# Mutating an antibody Fv against a PqqD family protein

The target was a PqqD family protein from Bacillota, or possibly one domain of it: MKYKLSSNLNISKTDDGGSIVLNSNDGQYYHLDQLTTNFLNLLIEGVSFEEFCKNISISYSVKLSQVMEDYKEILEKLQKLQILEVDK

The starting Fv, numbered sequentially along each chain (H: and L: mark its heavy and light chains, and target residues have no prefix): VH: QVQLQQPGAELVRPGASVKLSCKASGYTSLFYQINWFKQRPDQGLEWIGRINILTGEQHYNQKFKDKAILTVDRSSSTAYMQLSSLTSEDSAVYYCTRRPGIREISRDFDYWGQGTSVTVSS VL: DVVMTQTPLSLPVSLGDQASISCRSSQTAAFNDGLTLLHWYLQKPGQSPKLLIYKASNRASGVPDRFSGSGSGTDFTLKISRVEAEDLGVYFCSQTLQIPPTFGGGTKLEIK

Co-folded model of the target and the binder:
Amino acid sequence: MKYKLSSNLNISKTDDGGSIVLNSNDGQYYHLDQLTTNFLNLLIEGVSFEEFCKNISISYSVKLSQVMEDYKEILEKLQKLQILEVDK
Amino acid sequence: QVQLQQPGAELVRPGASVKLSCKASGYTSLFYQINWFKQRPDQGLEWIGRINILTGEQHYNQKFKDKAILTVDRSSSTAYMQLSSLTSEDSAVYYCTRRPGIREISRDFDYWGQGTSVTVSS
Amino acid sequence: DVVMTQTPLSLPVSLGDQASISCRSSQTAAFNDGLTLLHWYLQKPGQSPKLLIYKASNRASGVPDRFSGSGSGTDFTLKISRVEAEDLGVYFCSQTLQIPPTFGGGTKLEIK
């Protein structure tokens, strides 16, 4: 499954390694922390969800099932907030 | 419901160290940060630093870099702050607060522990 | 660090009075695109701070409409149109644009 940024976003990096995302369609501002920002960037660069989660599980010694559960929730939230879309 | 549990008080001697705990309950995700604040009587809050629960990555206010050490125990969902070489200047209430990984920019510090009162007695 | 200066430090009132608290930041609290990360908190004795106003002028959930925030750039004001007993305590402004996030020294709202 491939993902792309939704249209009409303005994304600015913050000093903490995260980002501020403005959706110009509804004027809503969101803060993504560094981990969420990295996840977003890697997904749009073509890294699969499963590959990302495996890398996190190995890098931080956290059970893969926990990582997948957490990042699935975050993936769903990014789509609900219209920050990320499935790319056909 | 999410709660951050802190011990109510710590009495310590000058020159000693103390390790303050902040236990998250009602929430099992590792996807958040714990921030720490110091408040002396009749003063504003000072940001000490933060720790990412998943990675253990720390970011300190330069003022506190040599005073505080932030750690985390993911298995118990508990963040810790160790304060060293205590003096009367370290007598304060110390709060922990939680930041989720994605948030609407409206409530940057919206979940607070009740605070731990540290008294450094001579 | 961004210095947050509140005035007055103490604000004695009678119940039902209007109250006004000023906050000045040493640097702009506005993000480059106009988002203002300036917030107001109320702290009652023995309690942690509670968010009242976020982004300069937006009331947090459950906050009565007698609280209003205004201002931009470096100058901000919190107003209470009719002070009630539950409003007594210490008010803080805070900026979260720059690291470290910083708070004002507080304004104690108290009975005359």

All structures and binding outcomes here were computed, and none was measured.

## Trial 1: H:L54F + H:I105A + L:G34D

H:L54 in CDR-H2 rested on L35, and H:I105 in CDR-H3 lay against I20, Y29, Y30 and H31. L:G34 in CDR-L1 made no lasting contact. Predicted affinity improved greatly, and this variant became the parent sequence.

H:F54 reached further, to I56 and Y71, while L:D34 met Y29. H:A105 gave up I20 but kept the backbone hydrogen bond to Y29, suggesting that a small side chain sufficed beside this strand. The gain could not be assigned to any single mutation.

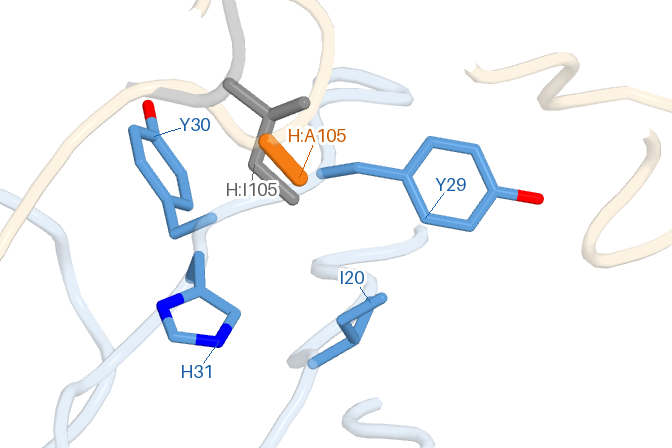
H:I105A beside I20, Y29, Y30 and H31, with the old side chain gray, the new one orange and target residues blue. Each close-up shows one of several predicted models, with close polar atoms joined by dashes; some don't hold up in repeat predictions, and the text doesn't count them.

## Trial 2: H:I102Y + L:D34M + L:L35Y

H:I102 sat among L32, T36, I74, K77 and L78. L:D34 touched Y29, and L:L35 touched I20 and Y29. With these mutations, the target was predicted to be bound far more weakly than by the parent sequence, which stayed.

No reliable pose emerged. Tyrosine may have been too bulky for the largely aliphatic pocket around H:102.

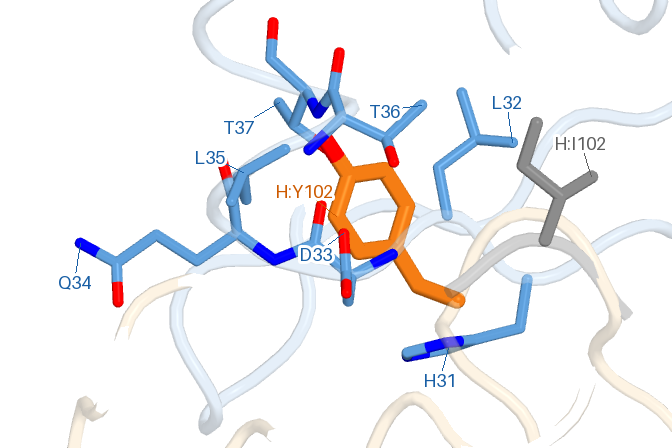
H:I102Y, overlaid on the earlier pose, with target residues H31 through T37.

## Trial 3: H:R50K + H:A105L + L:D34I

H:R50 grazed D16, H:A105 lay along Y29, Y30 and H31, and L:D34 leaned on Y29. Once mutated, the Fv became a weaker predicted binder and was set aside.

H:K50 formed a salt bridge with D16, and H:L105 reached I20. However, L:I34 hardly met Y29, L:N32 lost its hydrogen bond to that tyrosine, and H:F54 left L35 and Y71. These losses apparently outweighed the gains.

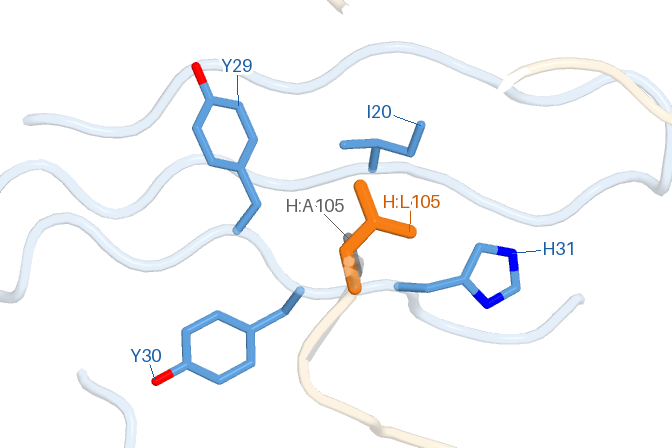
H:A105L with I20, Y29, Y30 and H31.

## Trial 4: H:F31L

H:F31 in CDR-H1 packed against the helical residues L35, D70, Y71 and I74. Modelled binding improved, and the mutation entered the parent sequence.

Leucine kept all but L35. The H:L30 backbone gained a hydrogen bond to D70, and H:F54 traded Y71 for Y60 and V62. The smaller hydrophobe probably let both loops settle more comfortably.

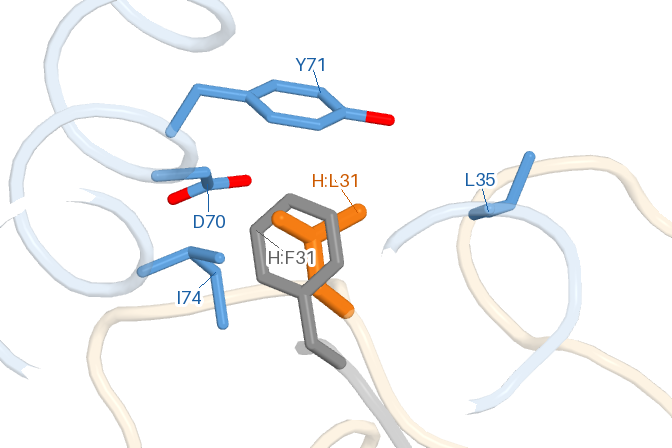
H:F31L with L35, D70, Y71 and I74.

## Trial 5: H:R103F + L:D34V + L:L35Y

H:R103 lay against H31 and paired with its backbone. L:D34 contacted Y29, and L:L35 contacted I20 and Y29. This variant was predicted to bind far less strongly than the parent sequence and was dropped.

The light-chain replacements kept their partners, but H:F103 moved to L32. The backbone bonds from H:103 to H31 and H:A105 to Y29 both vanished, so the likely cost was unpairing CDR-H3 from the target strand.

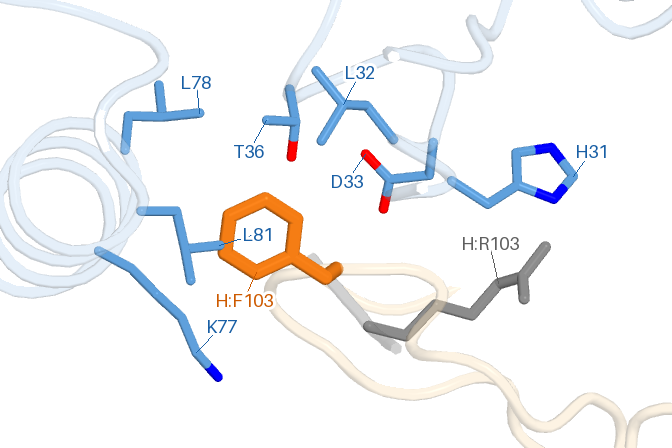
H:R103F, with the old binder overlaid on the new pose, near H31, L32, D33, T36, K77, L78 and L81.

## Trial 6: H:L30I

H:L30 touched Q66 and hydrogen-bonded to D70 through its backbone. The change was computed to be about neutral, and leucine stayed.

H:I30 only brushed D70, but H:L31 picked up L35 and H:F54 regained Y71, perhaps in compensation.

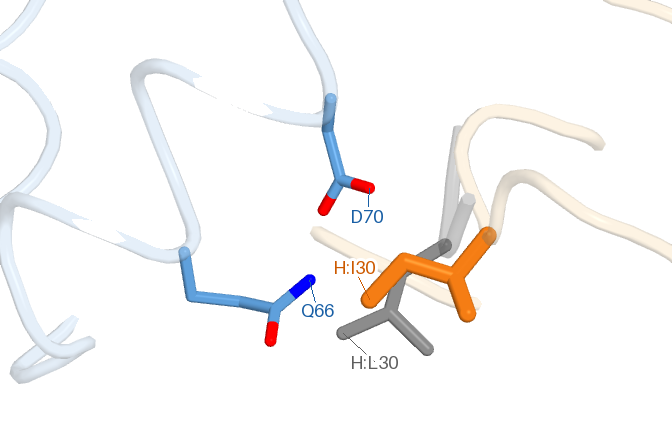
H:L30I with Q66 and D70.

## Trial 7: H:F54L + H:I102A + H:R103K

H:F54 covered I56, Y60, V62 and V67. H:I102 packed among T36, I74, K77 and L78, and H:R103 lay along H31. Predicted affinity fell sharply, leaving the parent sequence in place.

H:L54 still found L35, I56 and Y60. H:A102 and H:K103 retained only backbone bonds, to K77 and H31 respectively. An emptied pocket and lost packing on H31 plausibly explained the drop.

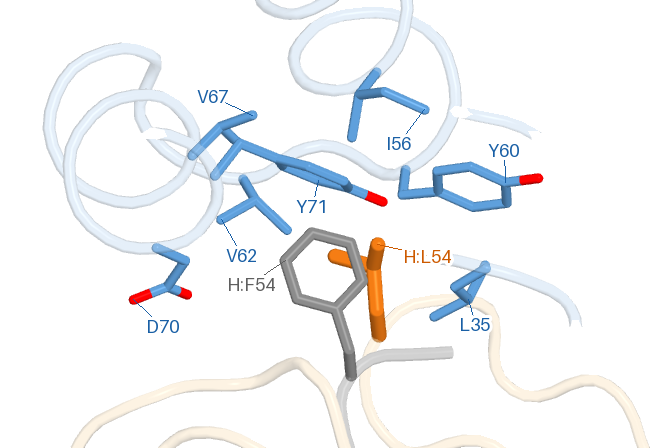
H:F54L with L35, I56, Y60, V62, V67, D70 and Y71.

## Trial 8: H:F54W + L:D34G + L:L35G

H:F54 occupied the patch from I56 to V67, while L:D34 and L:L35 flanked Y29, the leucine also reaching I20. Following these mutations, the target was expected to be bound much less well, and none was kept.

H:W54 added Y71 and a hydrogen bond to D70. The glycines, though, all but abandoned Y29, and the L:N32 hydrogen bond disappeared. Stripping these side chains probably loosened CDR-L1.

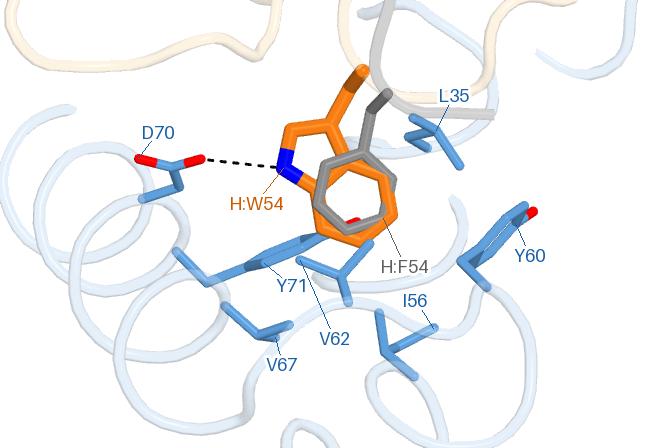
H:F54W with L35, I56, Y60, V62, V67, D70 and Y71.

## Trial 9: H:L30I + H:R103S

H:L30 contacted Q66 and D70, and H:R103 engaged H31 through both side chain and backbone. The pair produced a much weaker predicted binder, which was discarded.

H:S103 kept the backbone bond but lost the packing, while H:A105 slipped off Y30 and H31, and H:I102 off I74. Since H:L30I alone had been neutral, losing the arginine was the likely cause.

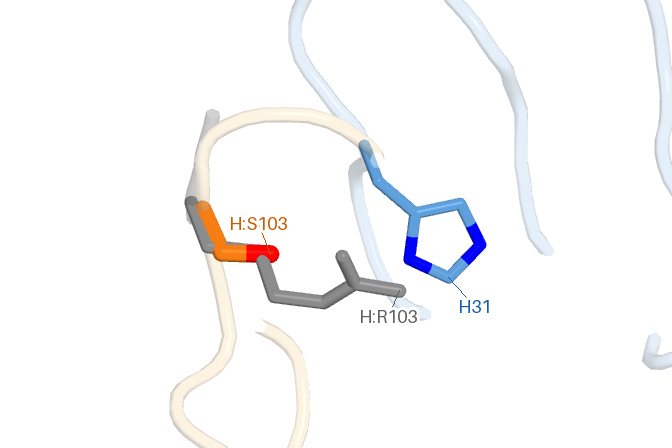
H:R103S with H31.

## Trial 10: H:L31S + H:G101R + H:A105Q

H:L31 touched D70, Y71 and I74, H:G101 paired with the D33 backbone, and H:A105 ran along Y29 to H31. In the model, binding persisted essentially unchanged, and the parent sequence stood.

H:S31 and H:Q105 made little contact. H:R101, however, took over Y71 and I74, formed salt bridges with D33 and D70, and hydrogen-bonded to T36 and Y71. It seemed to exploit the room left by H:L31S and offset the losses.

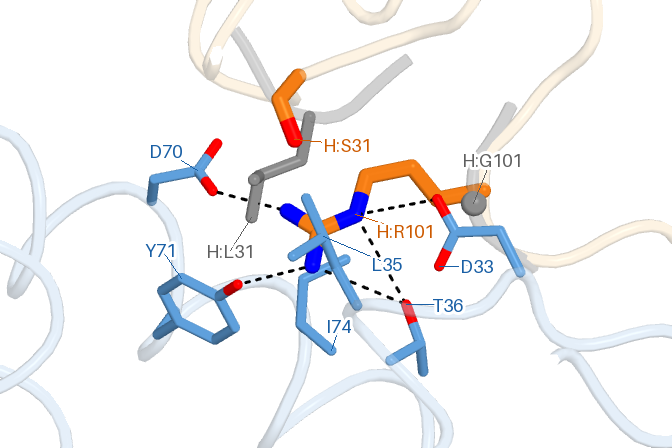
H:G101R + H:L31S with D33, L35, T36, D70, Y71 and I74.

## Trial 11: H:S29L + H:I102H

H:S29 skimmed D70 and E73, and H:I102 filled its pocket beside I74 and L78. The variant appeared, by prediction, to bind far more weakly than the parent sequence and was not retained.

The complex could not be placed with confidence. As with tyrosine, a polar ring may have fitted poorly at H:102, although H:S29L could have contributed.

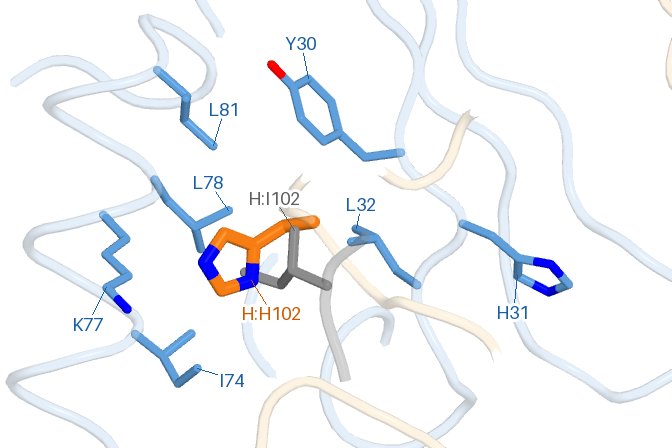
H:I102H with Y30, H31, L32, I74, K77, L78 and L81.

## Trial 12: H:F54L + H:I102L

H:F54 contacted I56, Y60, V62 and V67, and H:I102 contacted T36, I74, K77 and L78. The computed result was an improvement, and both leucines entered the parent sequence.

H:L54 settled on L35 and V62. H:L102 exchanged T36 for L32 while keeping its other packing partners. Leucine's branching may have suited the pocket better, but neither mutation was tested alone.

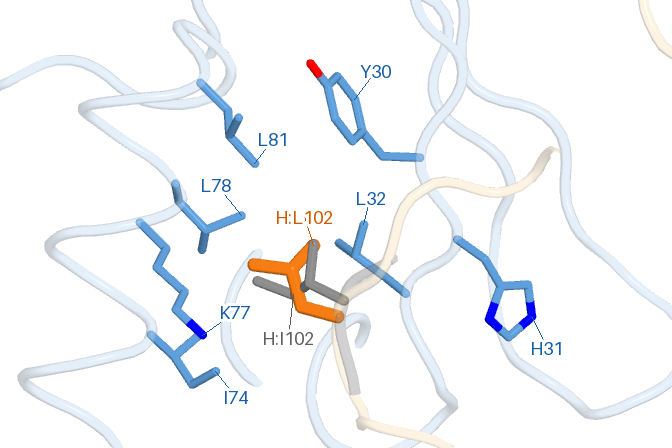
H:I102L with Y30, H31, L32, I74, K77, L78 and L81.

## Trial 13: H:T28N + H:T55Y + L:I99K

The H:T28 backbone bonded to Q66, H:T55 touched L35 and Y60, and L:I99 in CDR-L3 grazed D16. Predicted affinity was badly compromised, so the parent sequence remained.

H:Y55 spread as far as D70 and Y71, and L:K99 engaged D15 and D16. Meanwhile H:N28 lost contact, H:L30 left Q66 and D70, and H:L54 left L35. The tyrosine may have crowded out its neighbours.

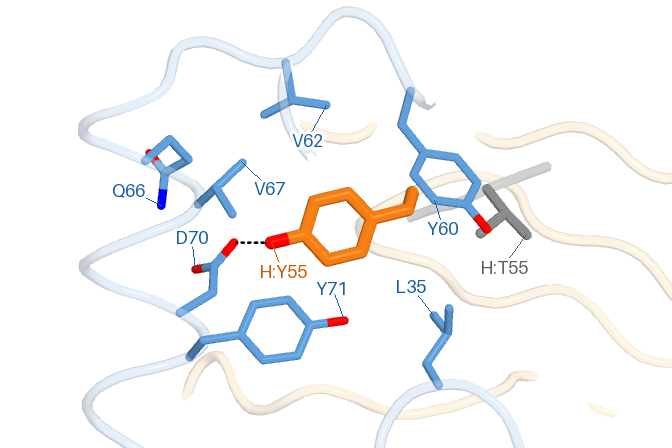
H:T55Y with L35, Y60, V62, Q66, V67, D70 and Y71.

## Trial 14: H:S29D + H:G101W

H:S29 lay lightly against Q66, D70 and E73, and the H:G101 backbone bonded to D33 and T36. After these mutations, modelled binding was far poorer, and both were rejected.

H:D29 brought a negative charge close to E73, probably causing repulsion. H:W101 kept the D33 bond but lost T36 and, unlike the earlier arginine, added no packing.

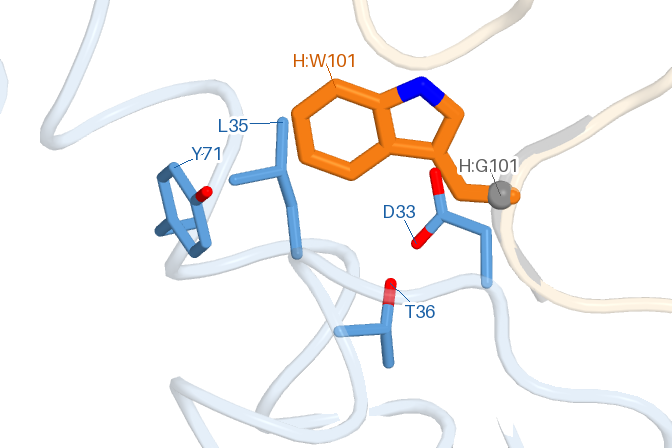
H:G101W with D33, L35, T36 and Y71.

## Trial 15: H:L30F + H:L31N + H:R50K

H:L30 engaged Q66 and D70, H:L31 covered D70, Y71 and I74, and H:R50 brushed D16. This Fv became a weaker predicted binder and did not replace the parent sequence.

H:F30 preserved the leucine's contacts, and H:K50 again bridged to D16. H:N31 kept only I74, which H:L102 lost. Thinner hydrophobic cover on this helix was the probable cost.

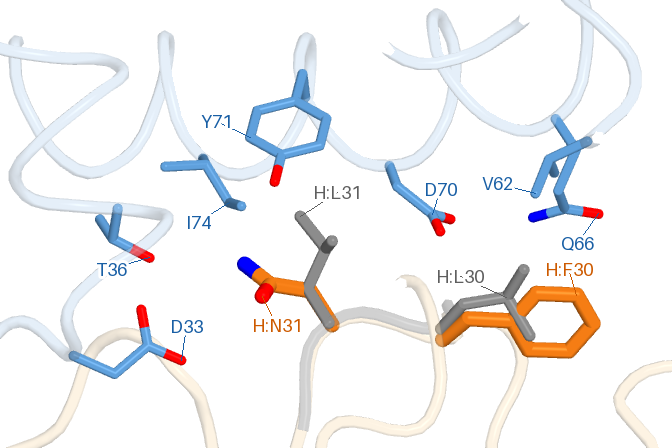
H:L31N + H:L30F with D33, T36, V62, Q66, D70, Y71 and I74.

## What the target wants from a binder

The best design came from trial 12. It differed from the start by H:F31L + H:I102L + H:I105A + L:G34D and was predicted to bind far better, in a confident pose.

Its sequence: VH: QVQLQQPGAELVRPGASVKLSCKASGYTSLLYQINWFKQRPDQGLEWIGRINILTGEQHYNQKFKDKAILTVDRSSSTAYMQLSSLTSEDSAVYYCTRRPGLREASRDFDYWGQGTSVTVSS VL: DVVMTQTPLSLPVSLGDQASISCRSSQTAAFNDDLTLLHWYLQKPGQSPKLLIYKASNRASGVPDRFSGSGSGTDFTLKISRVEAEDLGVYFCSQTLQIPPTFGGGTKLEIK

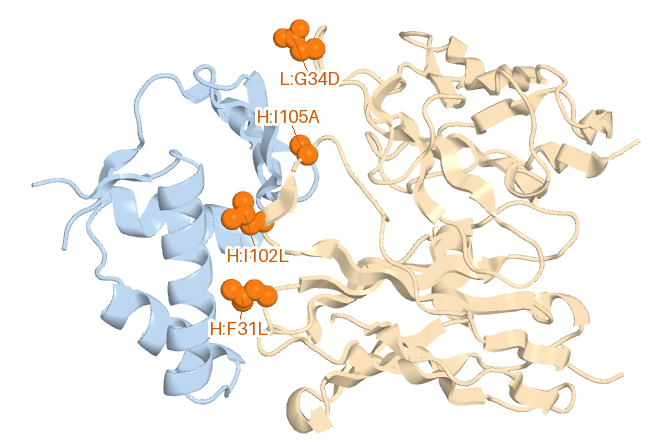
The final complex, with the target pale blue, the binder pale orange and side chains that differ from the start as orange spheres.

The predictions favored a CDR-H3 whose backbone paired with D33, H31 and Y29 through H:G101, H:R103 and H:A105. Arginine at H:103 packed on H31, and alanine sufficed at H:105. H:102 called for a branched aliphatic residue, with leucine fitting among L32, I74, K77 and L78.

On the helices, the models favored leucine at H:31 against Y71 and I74, a moderate hydrophobe at H:54 near L35 and V62, and a compact H:T55. On the light chain, L:N32 and L:D34 offered hydrogen bonds to Y29, while L:F31 and L:L35 covered I20.

The predictions argued against rings or alanine at H:102, replacing H:R103, stripping CDR-L1, and placing an acid near E73, though most of that evidence came from combined mutations. Extra salt bridges and larger aromatics did not rescue variants that had lost these core contacts.